# Point mutations in a minibinder against a Leuconostoc ArsR-type protein

A methionine on a helix of the target, an HTH arsR-type domain-containing protein from Leuconostoc, met three side chains of the starting binder. It belonged to a site where nonpolar residues lay among charged ones. All structures and binding effects described here were inferred by computation, not observed.

Target sequence: MDQKLIIETEKIFKLLGNKQRLTILVLLRAHEYTVSEIIDILDMEQSAVSHQLKLLREAQLVQPKREGRKVVYALSDSHVLTLLKNAMDHVEHRLENDI

Starting binder, 77 residues: MTAFQYLKKFLNESDINAGLRSRLEALEARGEGDSPEAKELRRQMEKIVKLAVKTAKQYLKAADEEEARAAGIPPNQ

The two are predicted to dock like this:
Amino acid sequence: MDQKLIIETEKIFKLLGNKQRLTILVLLRAHEYTVSEIIDILDMEQSAVSHQLKLLREAQLVQPKREGRKVVYALSDSHVLTLLKNAMDHVEHRLENDI
Amino acid sequence: MTAFQYLKKFLNESDINAGLRSRLEALEARGEGDSPEAKELRRQMEKIVKLAVKTAKQYLKAADEEEARAAGIPPNQ
């Protein structure tokens, strides 16, 4: 159990290291979207968006929800974006002090 | 603006909208979904969502351009 928790934690950090996945996560914090809407908004290829959503869903960061006849994606857990904000605050503070 | 600055703006816009959505959901749970406050929250949410989408595109474009410069490749524009 403890080893699995470490592995899953490492997966979360690896997922945040990709700009397309970060963009999808932040977009889904703001609003719920279908795959087609995400493709249109981000001007990304369908297979790329579908792949990134699969990885995010498997990590339980996003979840599909049925709305009528459509499937929308929504953020499951916003804690990951707080982690991102903290990392960005740290980097900005450190680099401003070095300048 | 840099990609870093656009990402900060994008996160801030998304956080603002998440807060507005939480307030709207609380009103709806109390049966106040048609109140003047709920209507104003929906109007604000529509506006901020449009800004966040624009900022997301700006972030990705800036990030691509910065990566190309770092690798010595001319930007695709």
């Amino acid at each position: 159990m403890d080893q699995k928790l470490i592995i899953e934690t490492e997966k979360i950090f690896k997922l945040l290291g990709n700009k397309q996945r970060l963009t999808i996560l932040v977009l889904l914090r703001a609003h719920e979207y279908t795959v087609s809407e995400i493709i249109d908004i981000l001007d990304m290829e369908q297979s790329a968006v579908s792949h990134q959503l699969k990885l995010l869903r498997e990590a339980q960061l996003v979840q599909p929800k049925r709305e009528g006849r459509k499937v929308v994606y929504a953020l499951s857990d916003s804690h990951v974006l707080t982690l991102l904000k903290n990392a960005m605050d740290h980097v900005e503070h450190r680099l401003e002090n070095d300048i | 603006m840099t990609a870093f600055q656009y990402l900060k703006k994008f996160l801030n816009e998304s956080d603002i909208n998440a807060g507005l959505r939480s307030r709207l959901e609380a009103l709806e749970a109390r049966g106040e979904g048609d109140s003047p406050e709920a209507k104003e929250l929906r109007r604000q949410m529509e506006k901020i969502v449009k800004l966040a989408v624009k900022t997301a595109k700006q972030y990705l474009k800036a990030a691509d351009e910065e990566e190309a410069r770092a690798a010595g490749i001319p930007p695709n524009q």

The binder's first helix lay across target V26, R29, A30, M88 and E92, while its second reached target K19, T23 and I41. Each round compared one binder mutation with the working design, the best variant up to that point.

## Round 1: D15→E

D15, in the first helix, formed salt bridges with target R29 and K85. Due to D15→E, the predicted interaction was reinforced. The longer glutamate kept the negative charge but only grazed R29, so the contacts did not explain the gain. The mutation entered the working design.

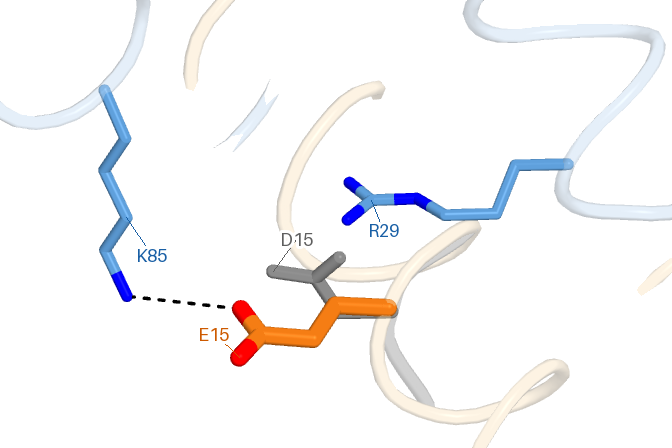
D15→E beside target R29 and K85, with the old side chain gray, the new one orange and target residues blue. These views use one predicted model apiece and draw its polar contacts as dashes; the text counts only contacts that most of the models share.

## Round 2: L7→A

L7, in the first helix, rested against target M88. All told, the L7→A variant was predicted to bind far more weakly. No reliable binding arrangement emerged, probably because alanine was too short to cover the methionine. L7 was retained.

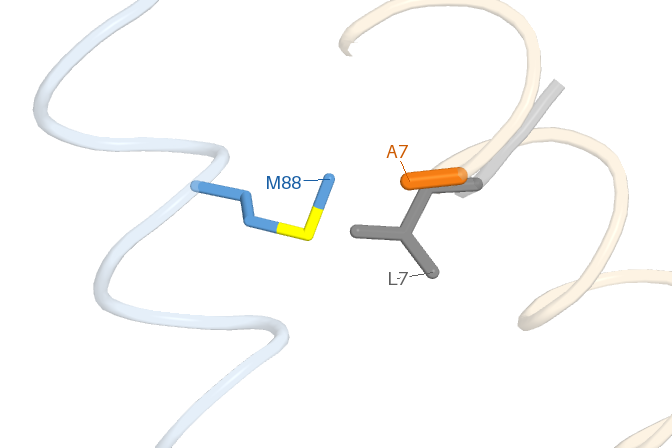
L7→A beside target M88.

## Round 3: P74→S

P74 lay in a loop and made no lasting contact with the target. Once P74→S was introduced, the modelled interaction persisted essentially unaltered. Serine also stayed clear of the target. Elsewhere, binder L11, V49 and L60 lost contact with target L84, H31 and L42, respectively, at no evident cost. The working design kept proline.

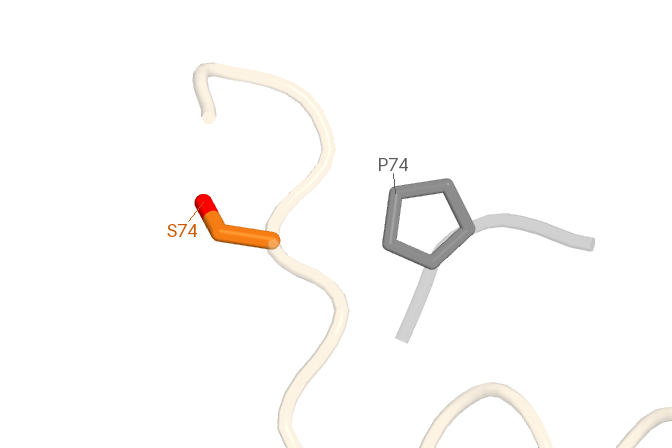
P74→S, with the old binder laid onto the new pose and no target residue near enough to draw.

## Round 4: F4→K

F4, early in the first helix, lay against target M88 and E92. Due to F4→K, the computed interaction was severely undermined. The binder could not be placed with confidence. Although lysine might have paired with E92, it apparently could not replace the ring's broad nonpolar surface. F4 stayed.

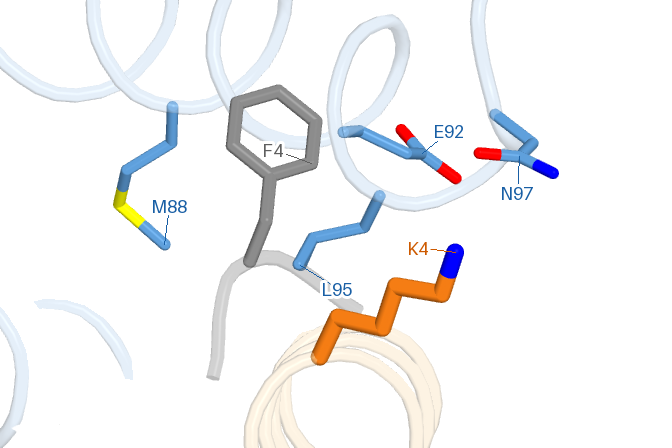
F4→K near target M88, E92, L95 and N97.

## Round 5: L7→R

This mutation put arginine in place of the leucine touching target M88. All told, the L7→R variant was expected to bind much more weakly. It yielded no dependable complex. Together with the alanine result, this suggested that the position needed both reach and nonpolar character, and leucine remained.

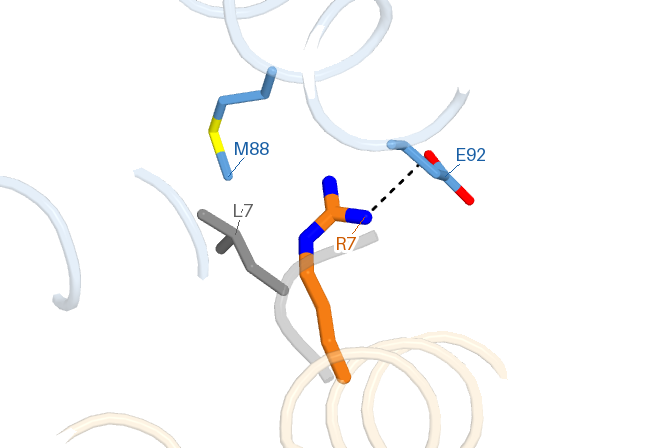
L7→R near target M88 and E92.

## Round 6: L11→K

L11, in the first helix, contacted target V26 and L84. Once L11→K was introduced, the predicted interaction weakened sharply. The binder found no well-defined position, plausibly because burying a charge between nonpolar side chains was costly. The mutation was dropped.

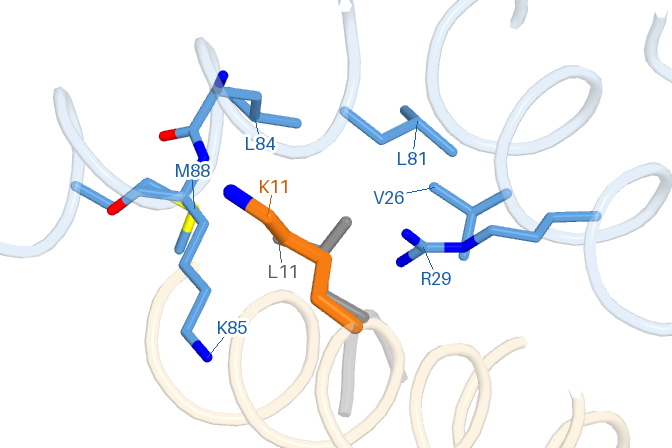
L11→K laid onto the earlier design's pose, among target V26, R29, L81, L84, K85 and M88.

## Round 7: S14→F

S14, in the first helix, sat against target V26, R29 and A30 and hydrogen-bonded to the V26 backbone. Due to S14→F, the modelled interaction was greatly undermined. No trustworthy arrangement resulted. A site so near the target backbone probably had no room for a phenyl ring, and the working design was unchanged.

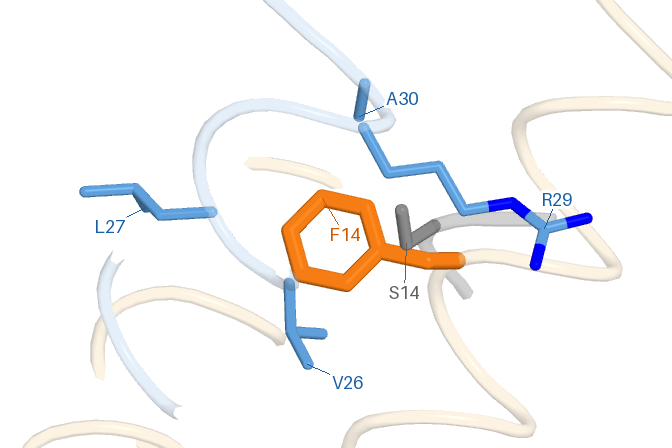
S14→F beside target V26, L27, R29 and A30.

## Round 8: L60→H

L60, in the second helix, touched target K19, T23 and L42. All told, the L60→H variant was computed to bind far more weakly. Its placement was uncertain. The flat, polar imidazole was presumably a poor substitute for leucine against the hydrocarbon parts of these residues, and it was not adopted.

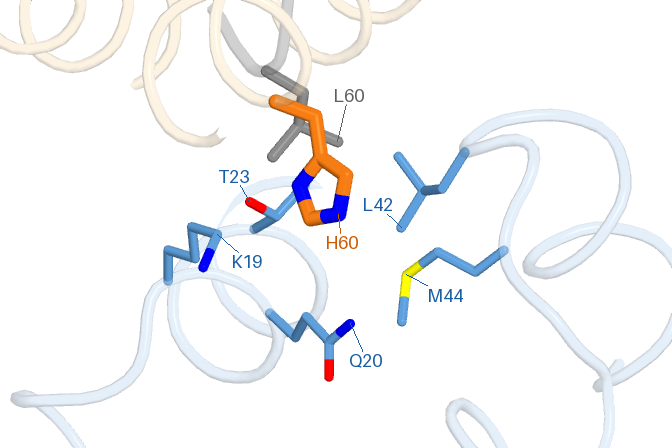
L60→H near target K19, Q20, T23, L42 and M44.

## Round 9: L60→F

Phenylalanine next replaced the same leucine beside target K19, T23 and L42. Once L60→F was introduced, the predicted interaction weakened drastically. Again no reliable complex formed. Hydrophobicity alone seemed insufficient, implying that leucine's size or shape also mattered. L60 was kept.

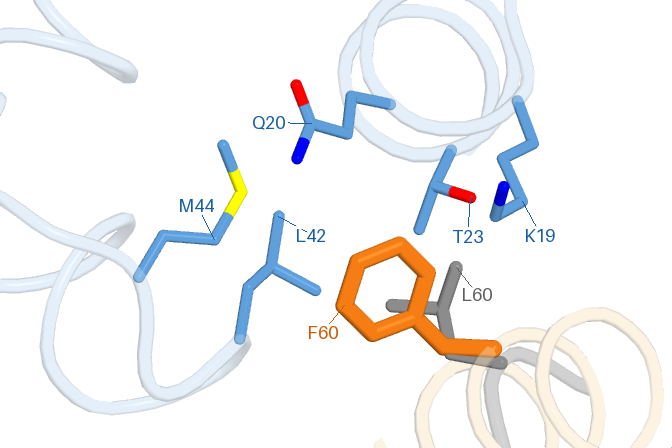
L60→F near target K19, Q20, T23, L42 and M44.

## Round 10: S14→A

This mutation removed the hydroxyl through which S14 bonded to the backbone of target V26. Due to S14→A, the computed interaction was reinforced. Alanine still nestled against target V26, R29 and A30. Binder R21 gained hydrogen bonds to the R29 and A30 backbones, despite approaching the like charge of R29, while binder L11 lost contact with target L84.

Given the phenylalanine result, the site appeared to suit a small nonpolar residue, perhaps because serine's hydrogen bond did not repay the cost of removing its hydroxyl from water. A14 joined E15 in the working design.

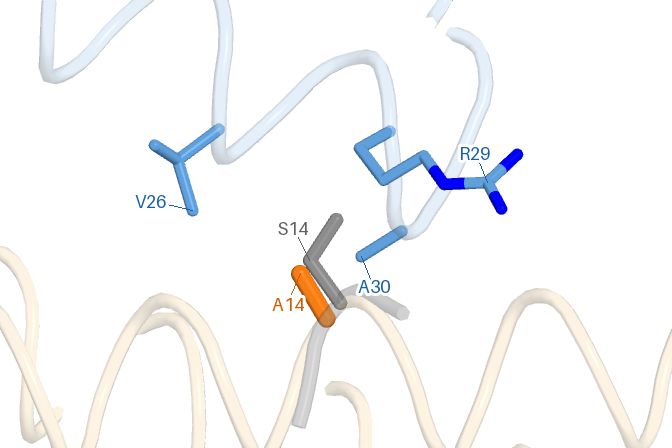
S14→A beside target V26, R29 and A30.

## Round 11: A56→F

A56, in the second helix, only brushed target T23 and L27. All told, the A56→F variant was predicted to bind much more weakly. The ring engaged target T23, L27 and L42, but the binder shifted. Its F4 and K8 left target M88, and its F10 left T23. F4 instead met target L95 and E96, and K8 formed a salt bridge with E96. The added bulk probably levered the first helix out of a better fit, and A56 was retained.

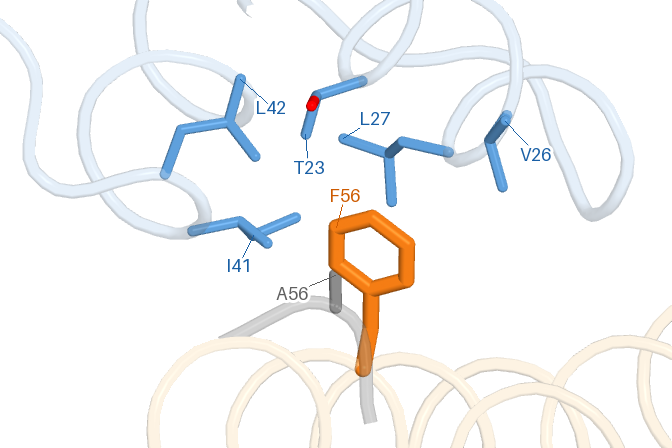
A56→F among target T23, V26, L27, I41 and L42.

## Round 12: E15→L

In the working design, E15 now lay against target R29 and formed a salt bridge with it. Once E15→L was introduced, the modelled interaction weakened. Leucine made only glancing contact with target R29 and K85. Binder L11 regained target L84, while binder K8 lost target M88. An acidic side chain likely suited these basic neighbours better, and E15 stayed.

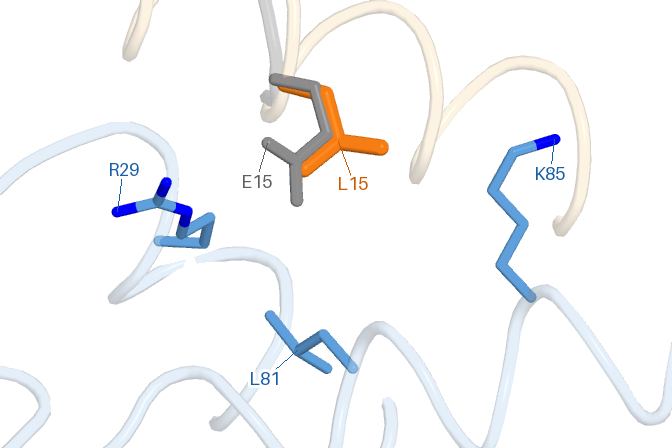
E15→L near target R29, L81 and K85.

## Round 13: K8→E

K8, in the first helix, touched target M88 and E92, forming a salt bridge with the latter. K8→E left the predicted interaction essentially undisturbed. Glutamate still contacted M88 but sat near the like charges of target D89 and E92. The salt bridge apparently contributed little, perhaps because water screened these charges. The working design kept lysine.

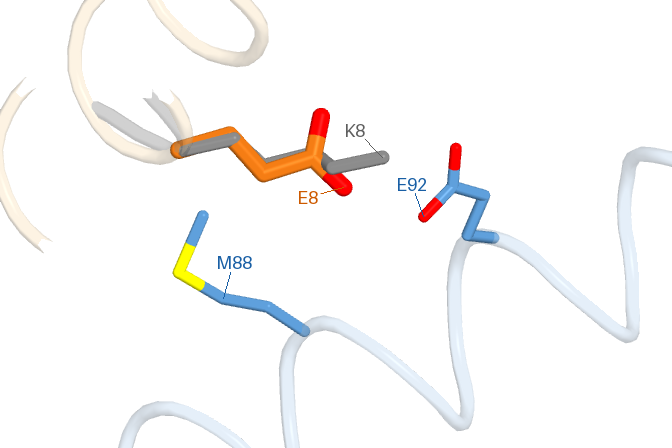
K8→E beside target M88 and E92.

## Round 14: L60→Q

L60 at this stage rested on target K19 and T23. All told, the L60→Q variant was expected to bind more weakly. Glutamine touched target T23 and L42 and hydrogen-bonded to the L42 backbone, but no longer met K19. Its flexibility and new bond may have made it less disruptive than either ring, without making up for leucine's nonpolar fit. It was not carried forward.

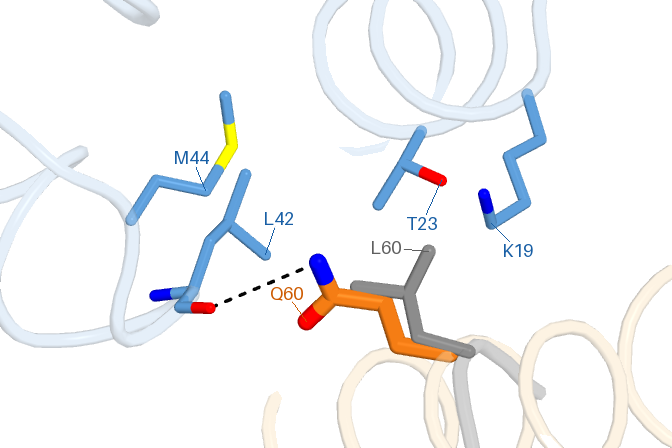
L60→Q near target K19, T23, L42 and M44.

## Round 15: V49→A

V49, in the second helix, made marginal contact with the target loop residues H31 and Y33. Once V49→A was introduced, the computed interaction strengthened. Alanine settled against H31. The smaller side chain may have allowed a closer approach, and alanine's greater helix propensity may also have helped. A49 was added to the working design.

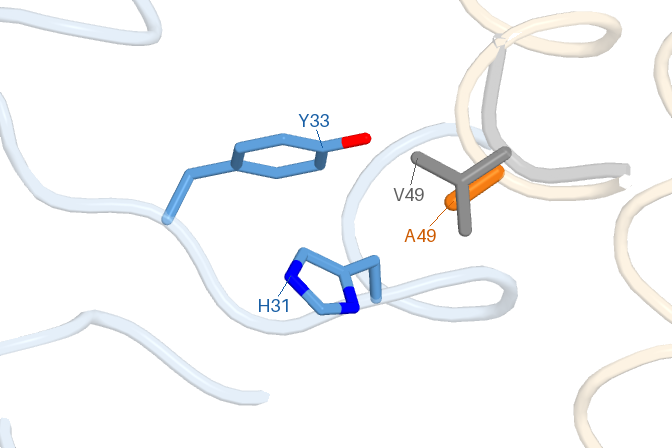
V49→A beside target H31 and Y33.

## Round 16: L60→K

In the updated working design, L60 leaned on target K19. Due to L60→K, the predicted interaction was strongly undermined. The new lysine contacted target L42 instead, binder Y59 gained target T23, and binder A49 lost target H31. Repulsion from K19 plausibly compounded the loss of leucine's fit, which none of the replacements had matched. L60 remained.

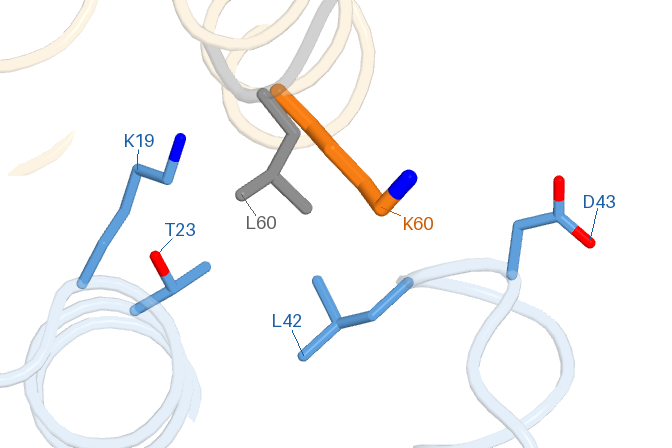
L60→K near target K19, T23, L42 and D43.

## The design with S14→A, D15→E and V49→A

The best design overall combined S14→A, D15→E and V49→A. Its interface was modelled with confidence, and it was predicted to bind far better than the starting binder.

Final sequence: MTAFQYLKKFLNEAEINAGLRSRLEALEARGEGDSPEAKELRRQMEKIAKLAVKTAKQYLKAADEEEARAAGIPPNQ

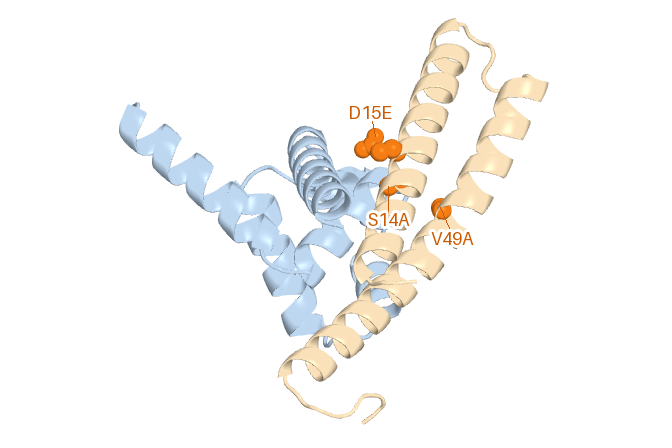
The whole final complex, with the target pale blue, the binder pale orange and the side chains changed from the start as orange spheres.

## What the predictions favored

The predictions favored a first helix with substantial nonpolar side chains: F4 and L7 against target M88, and L11 against target V26 and its neighbours. Position 14 was best kept small and nonpolar where the helix passed target V26, R29 and A30. Position 15 favored an acid, preferably glutamate, opposite R29, whereas position 8 tolerated either charge.

On the second helix, the models preferred alanine at 49 beside target H31, alanine over a bulky ring at 56, and leucine at 60 beside target K19. Binder D64 and E67 formed salt bridges with K19, and first-helix F10 covered target T23, V26 and L27, although no round tested these residues.

The changes to avoid, on this computed evidence, were positive charges at binder positions 4, 7, 11 and 60, aromatic rings at 14, 56 and 60, shortening of L7, a polar replacement for L60, and loss of the acid at 15.